# Reading a nanobody interface, one substitution at a time

The target was a bacterial 6-O-methylguanine DNA methyltransferase.

Target sequence: MSDFFDRVYEVVARIPAGRVTTYGHIAAFLGAKRSARTVGWAMNQAAGTGLPCHRVVNRVGALSGRHAFEGPFVMEERLRSEGIAFKDDGCVDLGRHLWVPT

Starting nanobody sequence: QVQLVESGGGLVQAGGSLRLSCAASGSTFSPALMGWYRQAPGKQRELVAAITRYGIAVYGDFVKGRFTISRGNAKNTVYLQMNSLSVEDTAVYYCAALSYISGYRNKLYWGQGTQVTVSS

Predicted structure:
């Protein structure tokens, strides 16, 4: 399991500014296991490290991980500062910003 | 118990360079992530650079290519080469390491910090 967390961190470090990916896309890239919850847990453990964890959203583009940041709006502010567009429902516009790990 | 020991800080003139080093002690310590963070008086601690176990680096926006993070052969040592320093880089620089402590649990360890002072 520590190897899986290492692989998650490698993928997260590669997410470009202005783009996002999802917990599910990371999990699928790393082995097609249904491990999106485990990806989320790895992200929580990396809180405060400076990895671009703010660039990982859920499958609909919602900022479900916002509570891991130092304030309730920090995740959104970082994404907006990188040019991320949000839809009327508060989710990231995945059509414009989705990055799929390769 | 893990301890992080920074070295290489000091006083340097603007335009100059410094190389910071950080070593983690502990025979079983194998961090997933190591990095450098800085805090100037009255400011929040901010990322300078971090490097994953397999060598992927991320940098704070203010670095703008001036700093390079690298990892030593044993992967428990991290270096920060700082070039083209300016007064705005004056801060305490902290080493940090993220390491597994059990199963799915990690802990973020911090060094005591090393002062970098850039004079104009």
């Amino acid at each position: 399991m520590s190897d899986f967390f290492d692989r998650v961190y490698e993928v997260v470090a590669r997410i470009p500014a202005g783009r996002v990916t999802t917990y599910g896309h990371i999990a699928a890239f790393l082995g097609a296991k249904r491990s999106a919850r485990t990806v989320g847990w790895a992200m929580n453990q990396a809180a405060g490290t400076g990895l671009p964890c703010h660039r990982v959203v859920n499958r609909v583009g919602a900022l479900s991980g916002r509570h891991a940041f130092e304030g309730p709006f920090v995740m959104e502010e970082r994404l907006r500062s990188e040019g991320i567009a949000f839809k009327d429902d508060g989710c990231v516009d995945l059509g414009r910003h989705l990055w799929v790990p390769t | 118990q893990v301890q992080l020991v920074e070295s290489g800080g000091g006083l340097v003139q603007a335009g100059g360079s410094l190389r910071l080093s950080c070593a983690a002690s502990g025979s079983t310590f194998s961090p997933a992530l190591m990095g450098w963070y800085r805090q100037a008086p009255g400011k929040q601690r901010e990322l300078v650079a971090a490097i994953t176990r397999y060598g992927i680096a991320v940098y704070g926006d203010f670095v703008k290519g001036r700093f390079t993070i690298s990892r030593g052969n044993a992967k428990n040592t991290v270096y920060l080469q700082m070039n083209s320093l300016s007064v705005e880089d004056t801060a305490v620089y902290y080493c940090a390491a993220l390491s597994y402590i059990s199963g799915y649990r990690n802990k973020l360890y911090w060094g005591q910090g090393t002062q970098v002072t850039v004079s104009s």

All structures and outcomes described here were computed, and none was measured in an experiment.

## 1. Y100D

Once Y100D was made in CDR3 (numbering runs sequentially along each chain), the binder was predicted to grip the target far more loosely than the starting design, the first incumbent. The tyrosine had rested against target S2, F5 and D6, hydrogen-bonding to D6 and to the backbone of S2 and D6. With aspartate, no reliable binding pose emerged. Losing the ring and bringing a negative charge near target D6 probably both hurt.

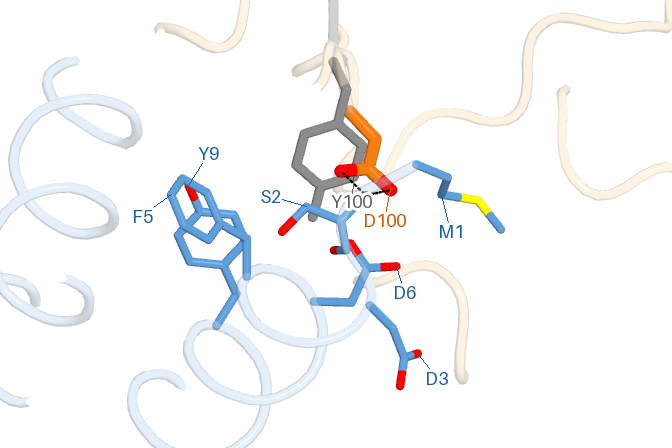
Y100D, with the old side chain in gray, the new one in orange, and target M1, S2, D3, F5, D6 and Y9 in blue. Dashes in these pictures mark polar contacts in a single prediction; the text follows the consensus of the predictions, so the two can differ.

## 2. L33Q

Bearing L33Q in CDR1, the binder was predicted to bind much less strongly. Leucine had nestled against T49 and L51 in a target loop, whereas the glutamine variant could not be placed with confidence. A polar amide was likely a poor replacement for leucine's compact, greasy surface.

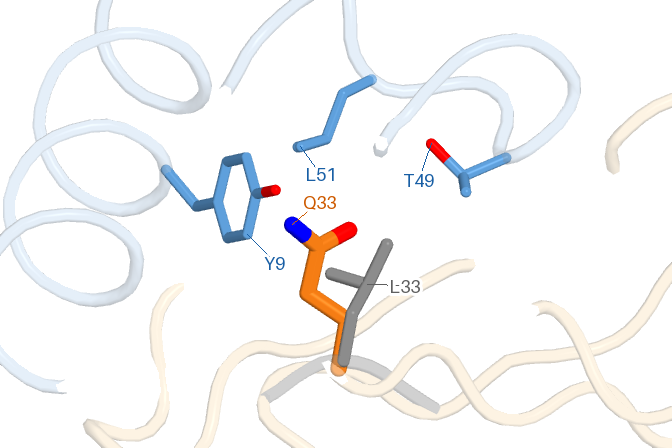
L33Q laid onto the earlier design's pose, beside target Y9, T49 and L51.

## 3. N106S

N106S, in CDR3, was expected to improve binding, and this variant became the incumbent. Serine kept asparagine's packing and backbone hydrogen bond with target Q45 but gave up its hydrogen bond to target Y9. Binder Y100 now touched Y9, while binder Y54 lost a backbone hydrogen bond to target E10. Perhaps the amide's bond to Y9 had not repaid the cost of shedding its surrounding water.

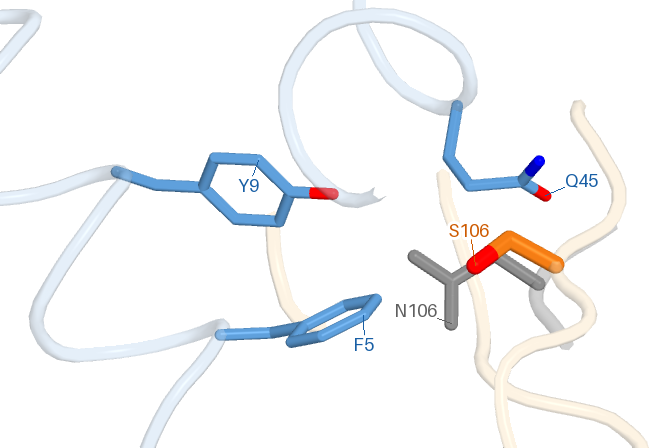
N106S with target F5, Y9 and Q45.

## 4. Y54P

With Y54P in CDR2, the modelled grip was far looser than the incumbent's. The tyrosine had hydrogen-bonded to target D3 and lain against D6 and E10 on the same helix. The proline variant found no convincing pose. Proline removes the aromatic ring and restricts the backbone, and either change could have been responsible.

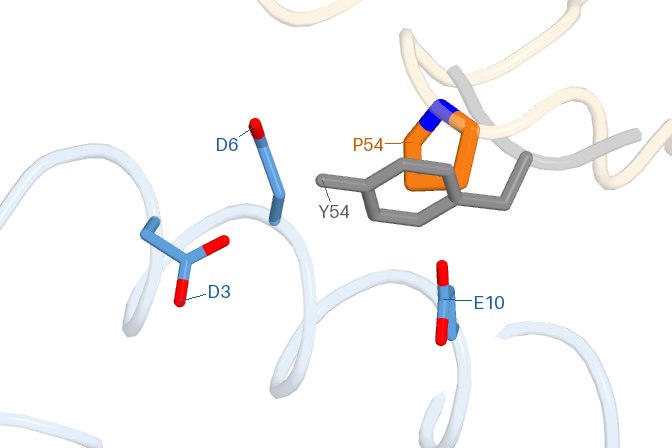
Y54P beside target D3, D6 and E10.

## 5. A32Q

Carrying A32Q in CDR1, the binder was computed to bind less strongly. Glutamine preserved alanine's contact with target Y9 and added a hydrogen bond to target D6, while binder S106 gained one to target Q45. However, binder Y100 lost its bond to the D6 backbone and its contact with Y9, suggesting that the longer side chain disturbed an important neighbor.

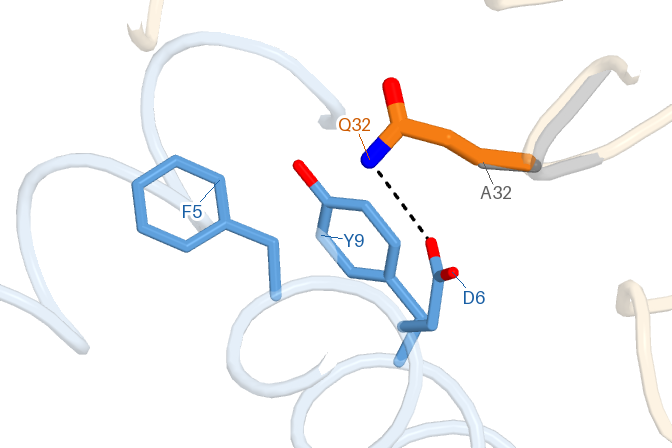
A32Q with target F5, D6 and Y9.

## 6. I56F

I56F, in CDR2, was expected to weaken binding. Isoleucine had touched target E10 and A13; phenylalanine reached A13 and R14 instead, and binder T52 picked up contact with E10. The ring may have been too bulky to sit comfortably against this helix.

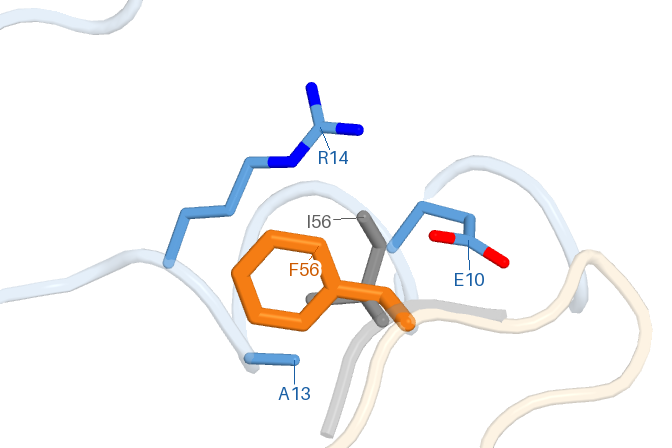
I56F near target E10, A13 and R14.

## 7. L98I

Once L98I was made in CDR3, the predicted hold on the target was far looser. Leucine had bridged target Y9, A46 and T49, and the isoleucine variant had no dependable pose. These side chains are equal in size and similarly hydrophobic, so the likely problem was shape: isoleucine branches closer to the backbone.

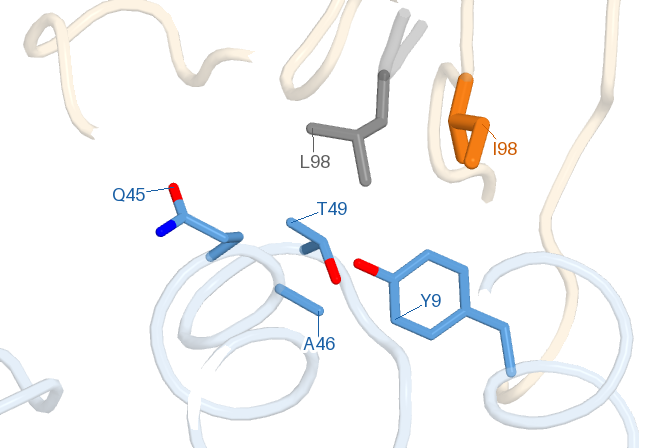
L98I among target Y9, Q45, A46 and T49.

## 8. Y100V

Bearing Y100V, the binder was predicted to bind much less strongly. Valine still touched target S2 and F5, but it lost contact with D6 and Y9 and made none of tyrosine's hydrogen bonds. Binder Y54 also came away from target D6. A small hydrophobic group apparently covered too little of this site.

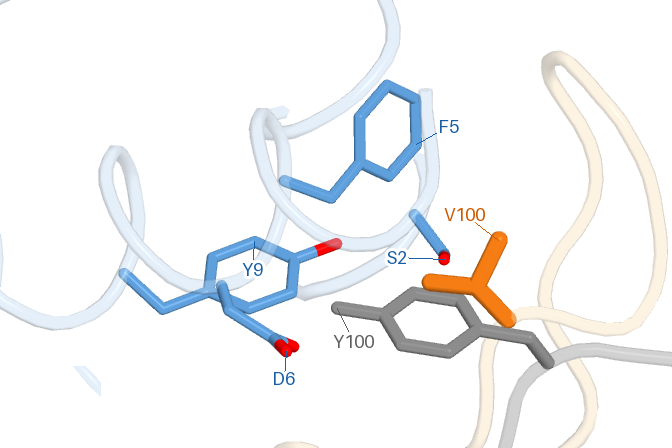
Y100V with target S2, F5, D6 and Y9.

## 9. Y100M

Y100M was expected to weaken binding severely. Where tyrosine had spanned target S2, F5, D6 and Y9, methionine yielded no trustworthy complex. Its length and flexibility seemed unable to replace a flat ring tipped with a hydroxyl.

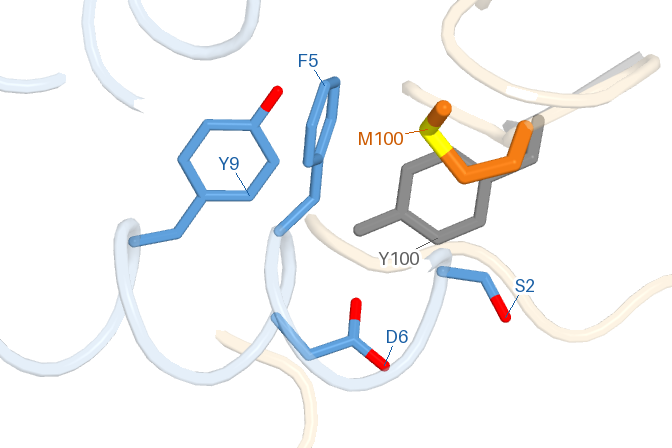
Y100M beside target S2, F5, D6 and Y9.

## 10. L108Y

With L108Y in CDR3, the binder was modelled as gripping more loosely than the incumbent. Tyrosine retained leucine's contact with target T49, added G48 and hydrogen-bonded to the Q45 backbone. Around target E10, binder T52 gained packing and Y54 a backbone hydrogen bond, while I56 lost touch. These mostly added contacts did not explain the decline.

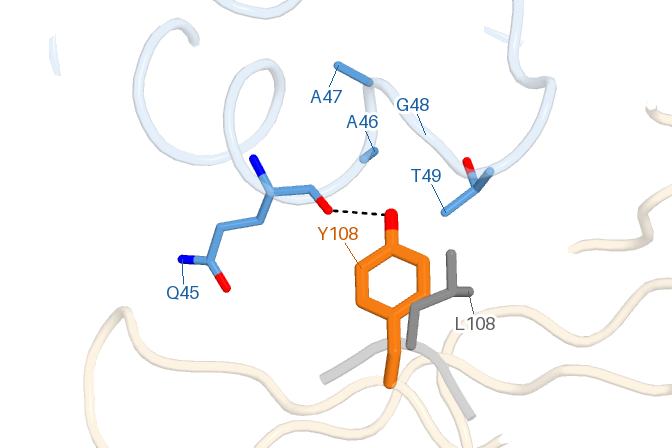
L108Y alongside target Q45, A46, A47, G48 and T49.

## 11. Y104G

Carrying Y104G in CDR3, the binder was predicted to bind far more strongly, and the substitution joined N106S in the incumbent. Tyrosine had pressed against target M1, F5 and W41, with a backbone hydrogen bond to W41. Glycine only grazed target F5 and Q45, so the contacts offered no direct explanation. Removing the ring may have relieved crowding, or glycine's backbone freedom may have let the loop relax.

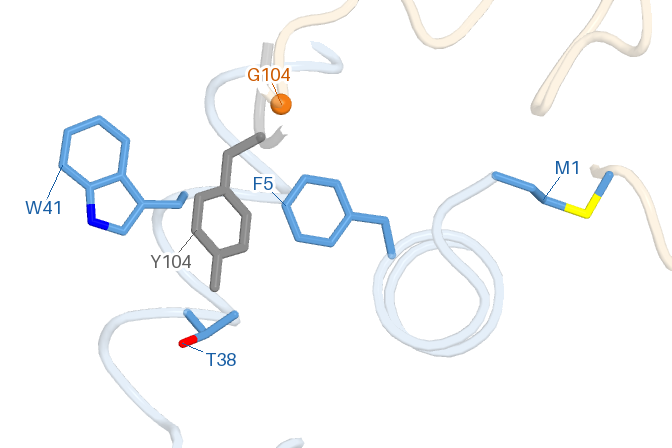
Y104G with target M1, F5, T38 and W41.

## 12. L33H

L33H was expected to weaken binding sharply. Leucine had still been seated against target T49 and L51, but histidine left the binder without a well-defined placement. Its rigid, polar ring probably matched neither the shape nor the chemistry of that patch.

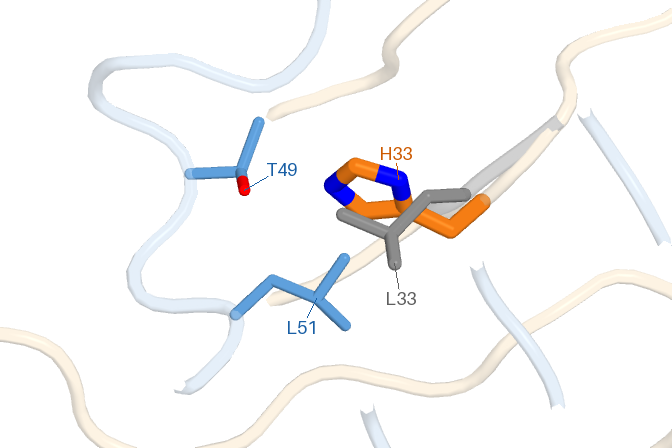
L33H laid onto the earlier design's pose, beside target T49 and L51.

## 13. S30F

Once S30F was made in CDR1, the computed grip was looser than the incumbent's. Neither serine nor phenylalanine touched the target consistently, so the contacts left this result unexplained. An indirect effect on the shape of CDR1 was one possibility.

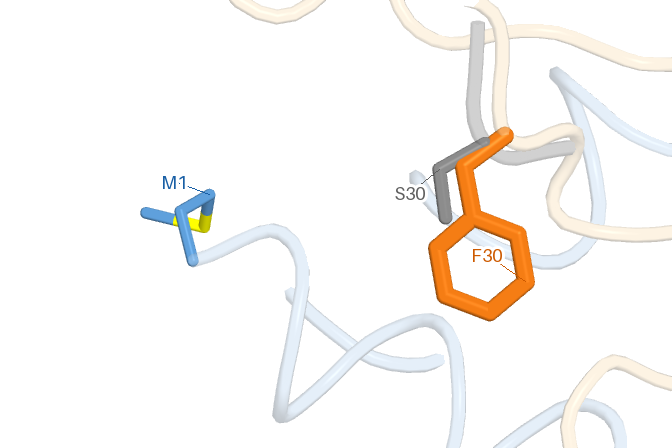
S30F with target M1.

## 14. S106L

Bearing S106L, the binder was predicted to bind with roughly unchanged strength, and the incumbent kept its serine. Leucine preserved the backbone hydrogen bond to target Q45 and added packing against F5, Y9 and Q45. Binder L98 also reached Q45, but binder Y100 lost touch with Y9. The gains and losses may have cancelled out.

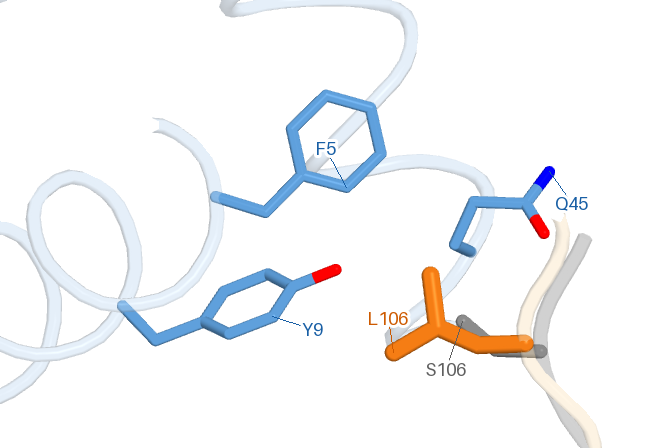
S106L near target F5, Y9 and Q45.

## 15. Y100S

Y100S was expected to weaken binding greatly. Serine touched only target M1, giving up tyrosine's packing along the helix and its hydrogen bonds to target D6. A new contact between binder L98 and target Q45 did not compensate. A hydroxyl seemed of little use without the ring to position it and fill the space.

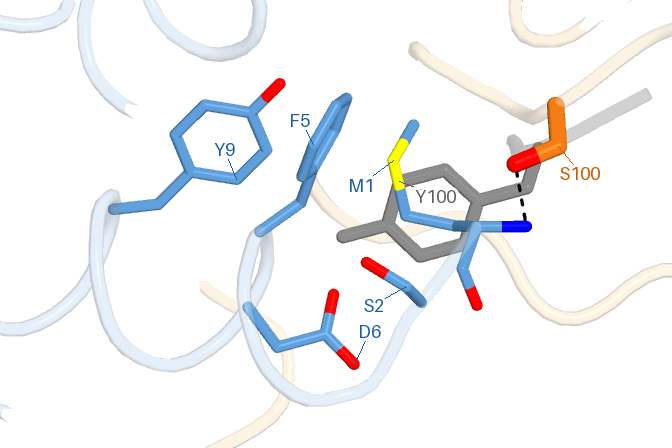
Y100S with target M1, S2, F5, D6 and Y9.

## 16. S106Q

With S106Q, the predicted grip was far looser than the incumbent's. Glutamine kept the backbone bond to target Q45, lay against F5, Y9 and Q45, and hydrogen-bonded to Y9. Meanwhile, binder L98 lost target T49, and binder Y100 lost target Y9. Since leucine had been tolerated, size alone was an unlikely cause. Both asparagine and glutamine bonded to Y9 and trailed serine, suggesting that an amide suited this spot poorly.

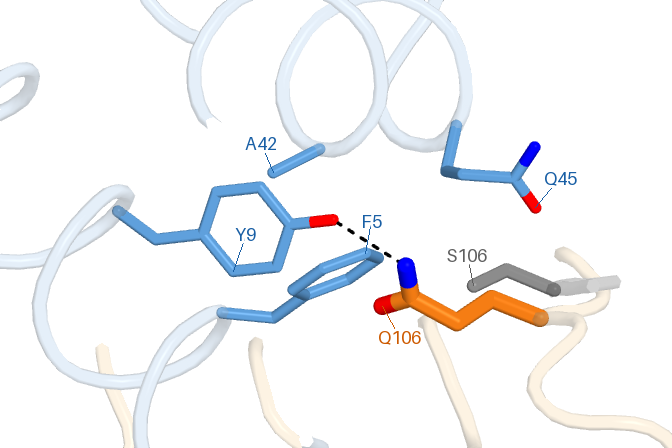
S106Q among target F5, Y9, A42 and Q45.

## 17. L98Y

Carrying L98Y, the binder was computed to bind much less strongly. Tyrosine kept leucine's contacts, added target Q45, and hydrogen-bonded to target Y9 and the Q45 backbone. Binder Y37 and S106 gained hydrogen bonds to the target's G50 backbone and Q45, respectively, while binder A32 lost contact with Y9. Such gains did not account for the drop, though the ring may have strained a space better shaped for leucine.

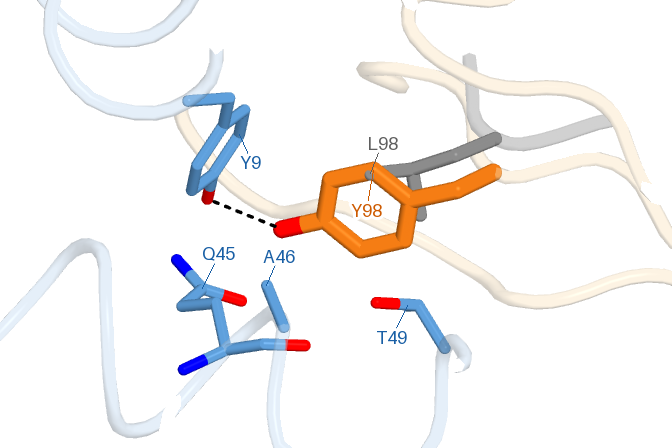
L98Y with target Y9, Q45, A46 and T49.

## 18. I56A

I56A was expected to improve binding, and it was carried into the incumbent. Alanine kept isoleucine's contact with target E10 but no longer reached A13. Binder T52 gained contact with target Y9, and binder Y54 lost its packing against E10. Taken with the phenylalanine result, this suggested that less bulk let CDR2 settle more comfortably on the helix.

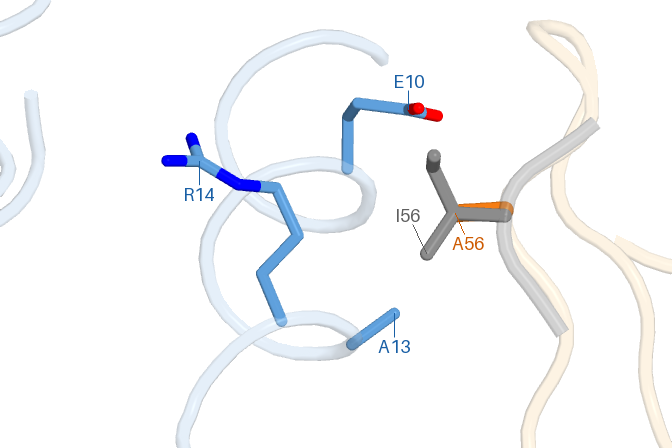
I56A beside target E10, A13 and R14.

## 19. L33F

Once L33F was made, the binder was predicted to grip far more loosely than the incumbent. Phenylalanine touched target T49 but missed L51, which leucine had reached. Binder T52 lost target Y9, and binder L98 lost target T49. Hydrophobicity alone appeared insufficient, and leucine's shape probably mattered too.

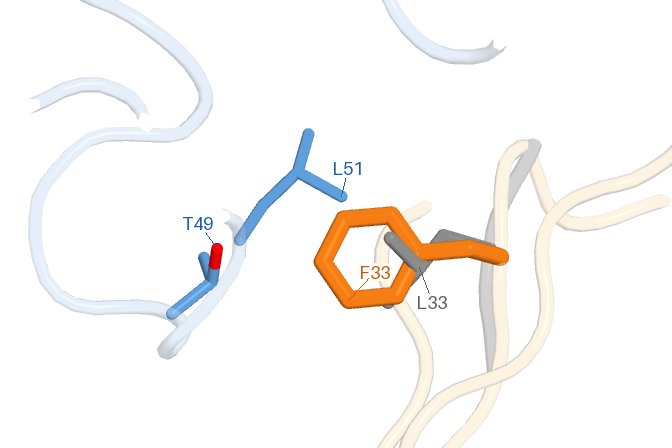
L33F with target T49 and L51.

## The final design

The best design overall carried I56A/Y104G/N106S. It was predicted to bind far more strongly than the starting nanobody, through a confidently modelled interface.

Final sequence: QVQLVESGGGLVQAGGSLRLSCAASGSTFSPALMGWYRQAPGKQRELVAAITRYGAAVYGDFVKGRFTISRGNAKNTVYLQMNSLSVEDTAVYYCAALSYISGGRSKLYWGQGTQVTVSS

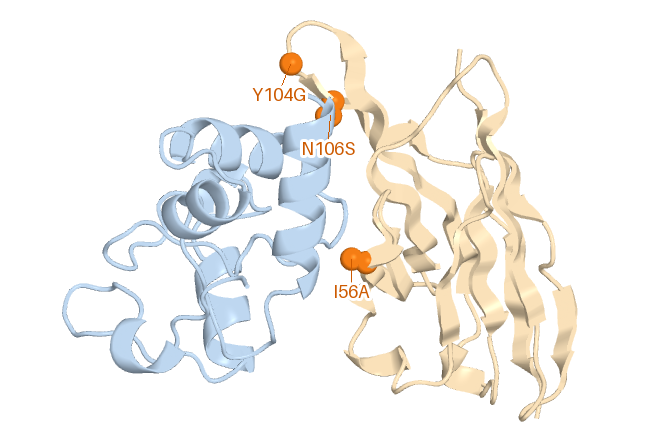
The whole final complex, with the target in pale blue, the binder in pale orange and the I56A/Y104G/N106S substitutions as orange spheres.

## What this target wants from a binder

The predictions favored a binder that bridged the target's N-terminal helix and its stretch from Q45 to L51. Three binder positions stood out, each suffering badly from every replacement tried. Position 100 called for tyrosine, with its ring against the helix and hydrogen bonds around target S2 and D6. Position 98 called for leucine between target Y9, A46 and T49, and position 33 for another leucine against target T49 and L51.

Around them, the predictions preferred the binder's small A32 over glutamine, Y54 over proline, L108 over tyrosine and S30 over phenylalanine. Binder R53 formed a salt bridge with target D6, binder T52 hydrogen-bonded to target E10, and framework residues Y37, L47 and V58 met target T49, G50 and A13, respectively, though none of these binder positions was varied.

Elsewhere, small side chains were favored: alanine at binder position 56, glycine at 104 and serine at 106, where leucine did about as well. In the final model, G104 and S106 still made backbone hydrogen bonds to target W41 and Q45, respectively. The predictions argued against aromatic bulk at 56 and 104, amides at 106, and added hydrogen bonds that came at the expense of the packing around binder A32, L98 and Y100.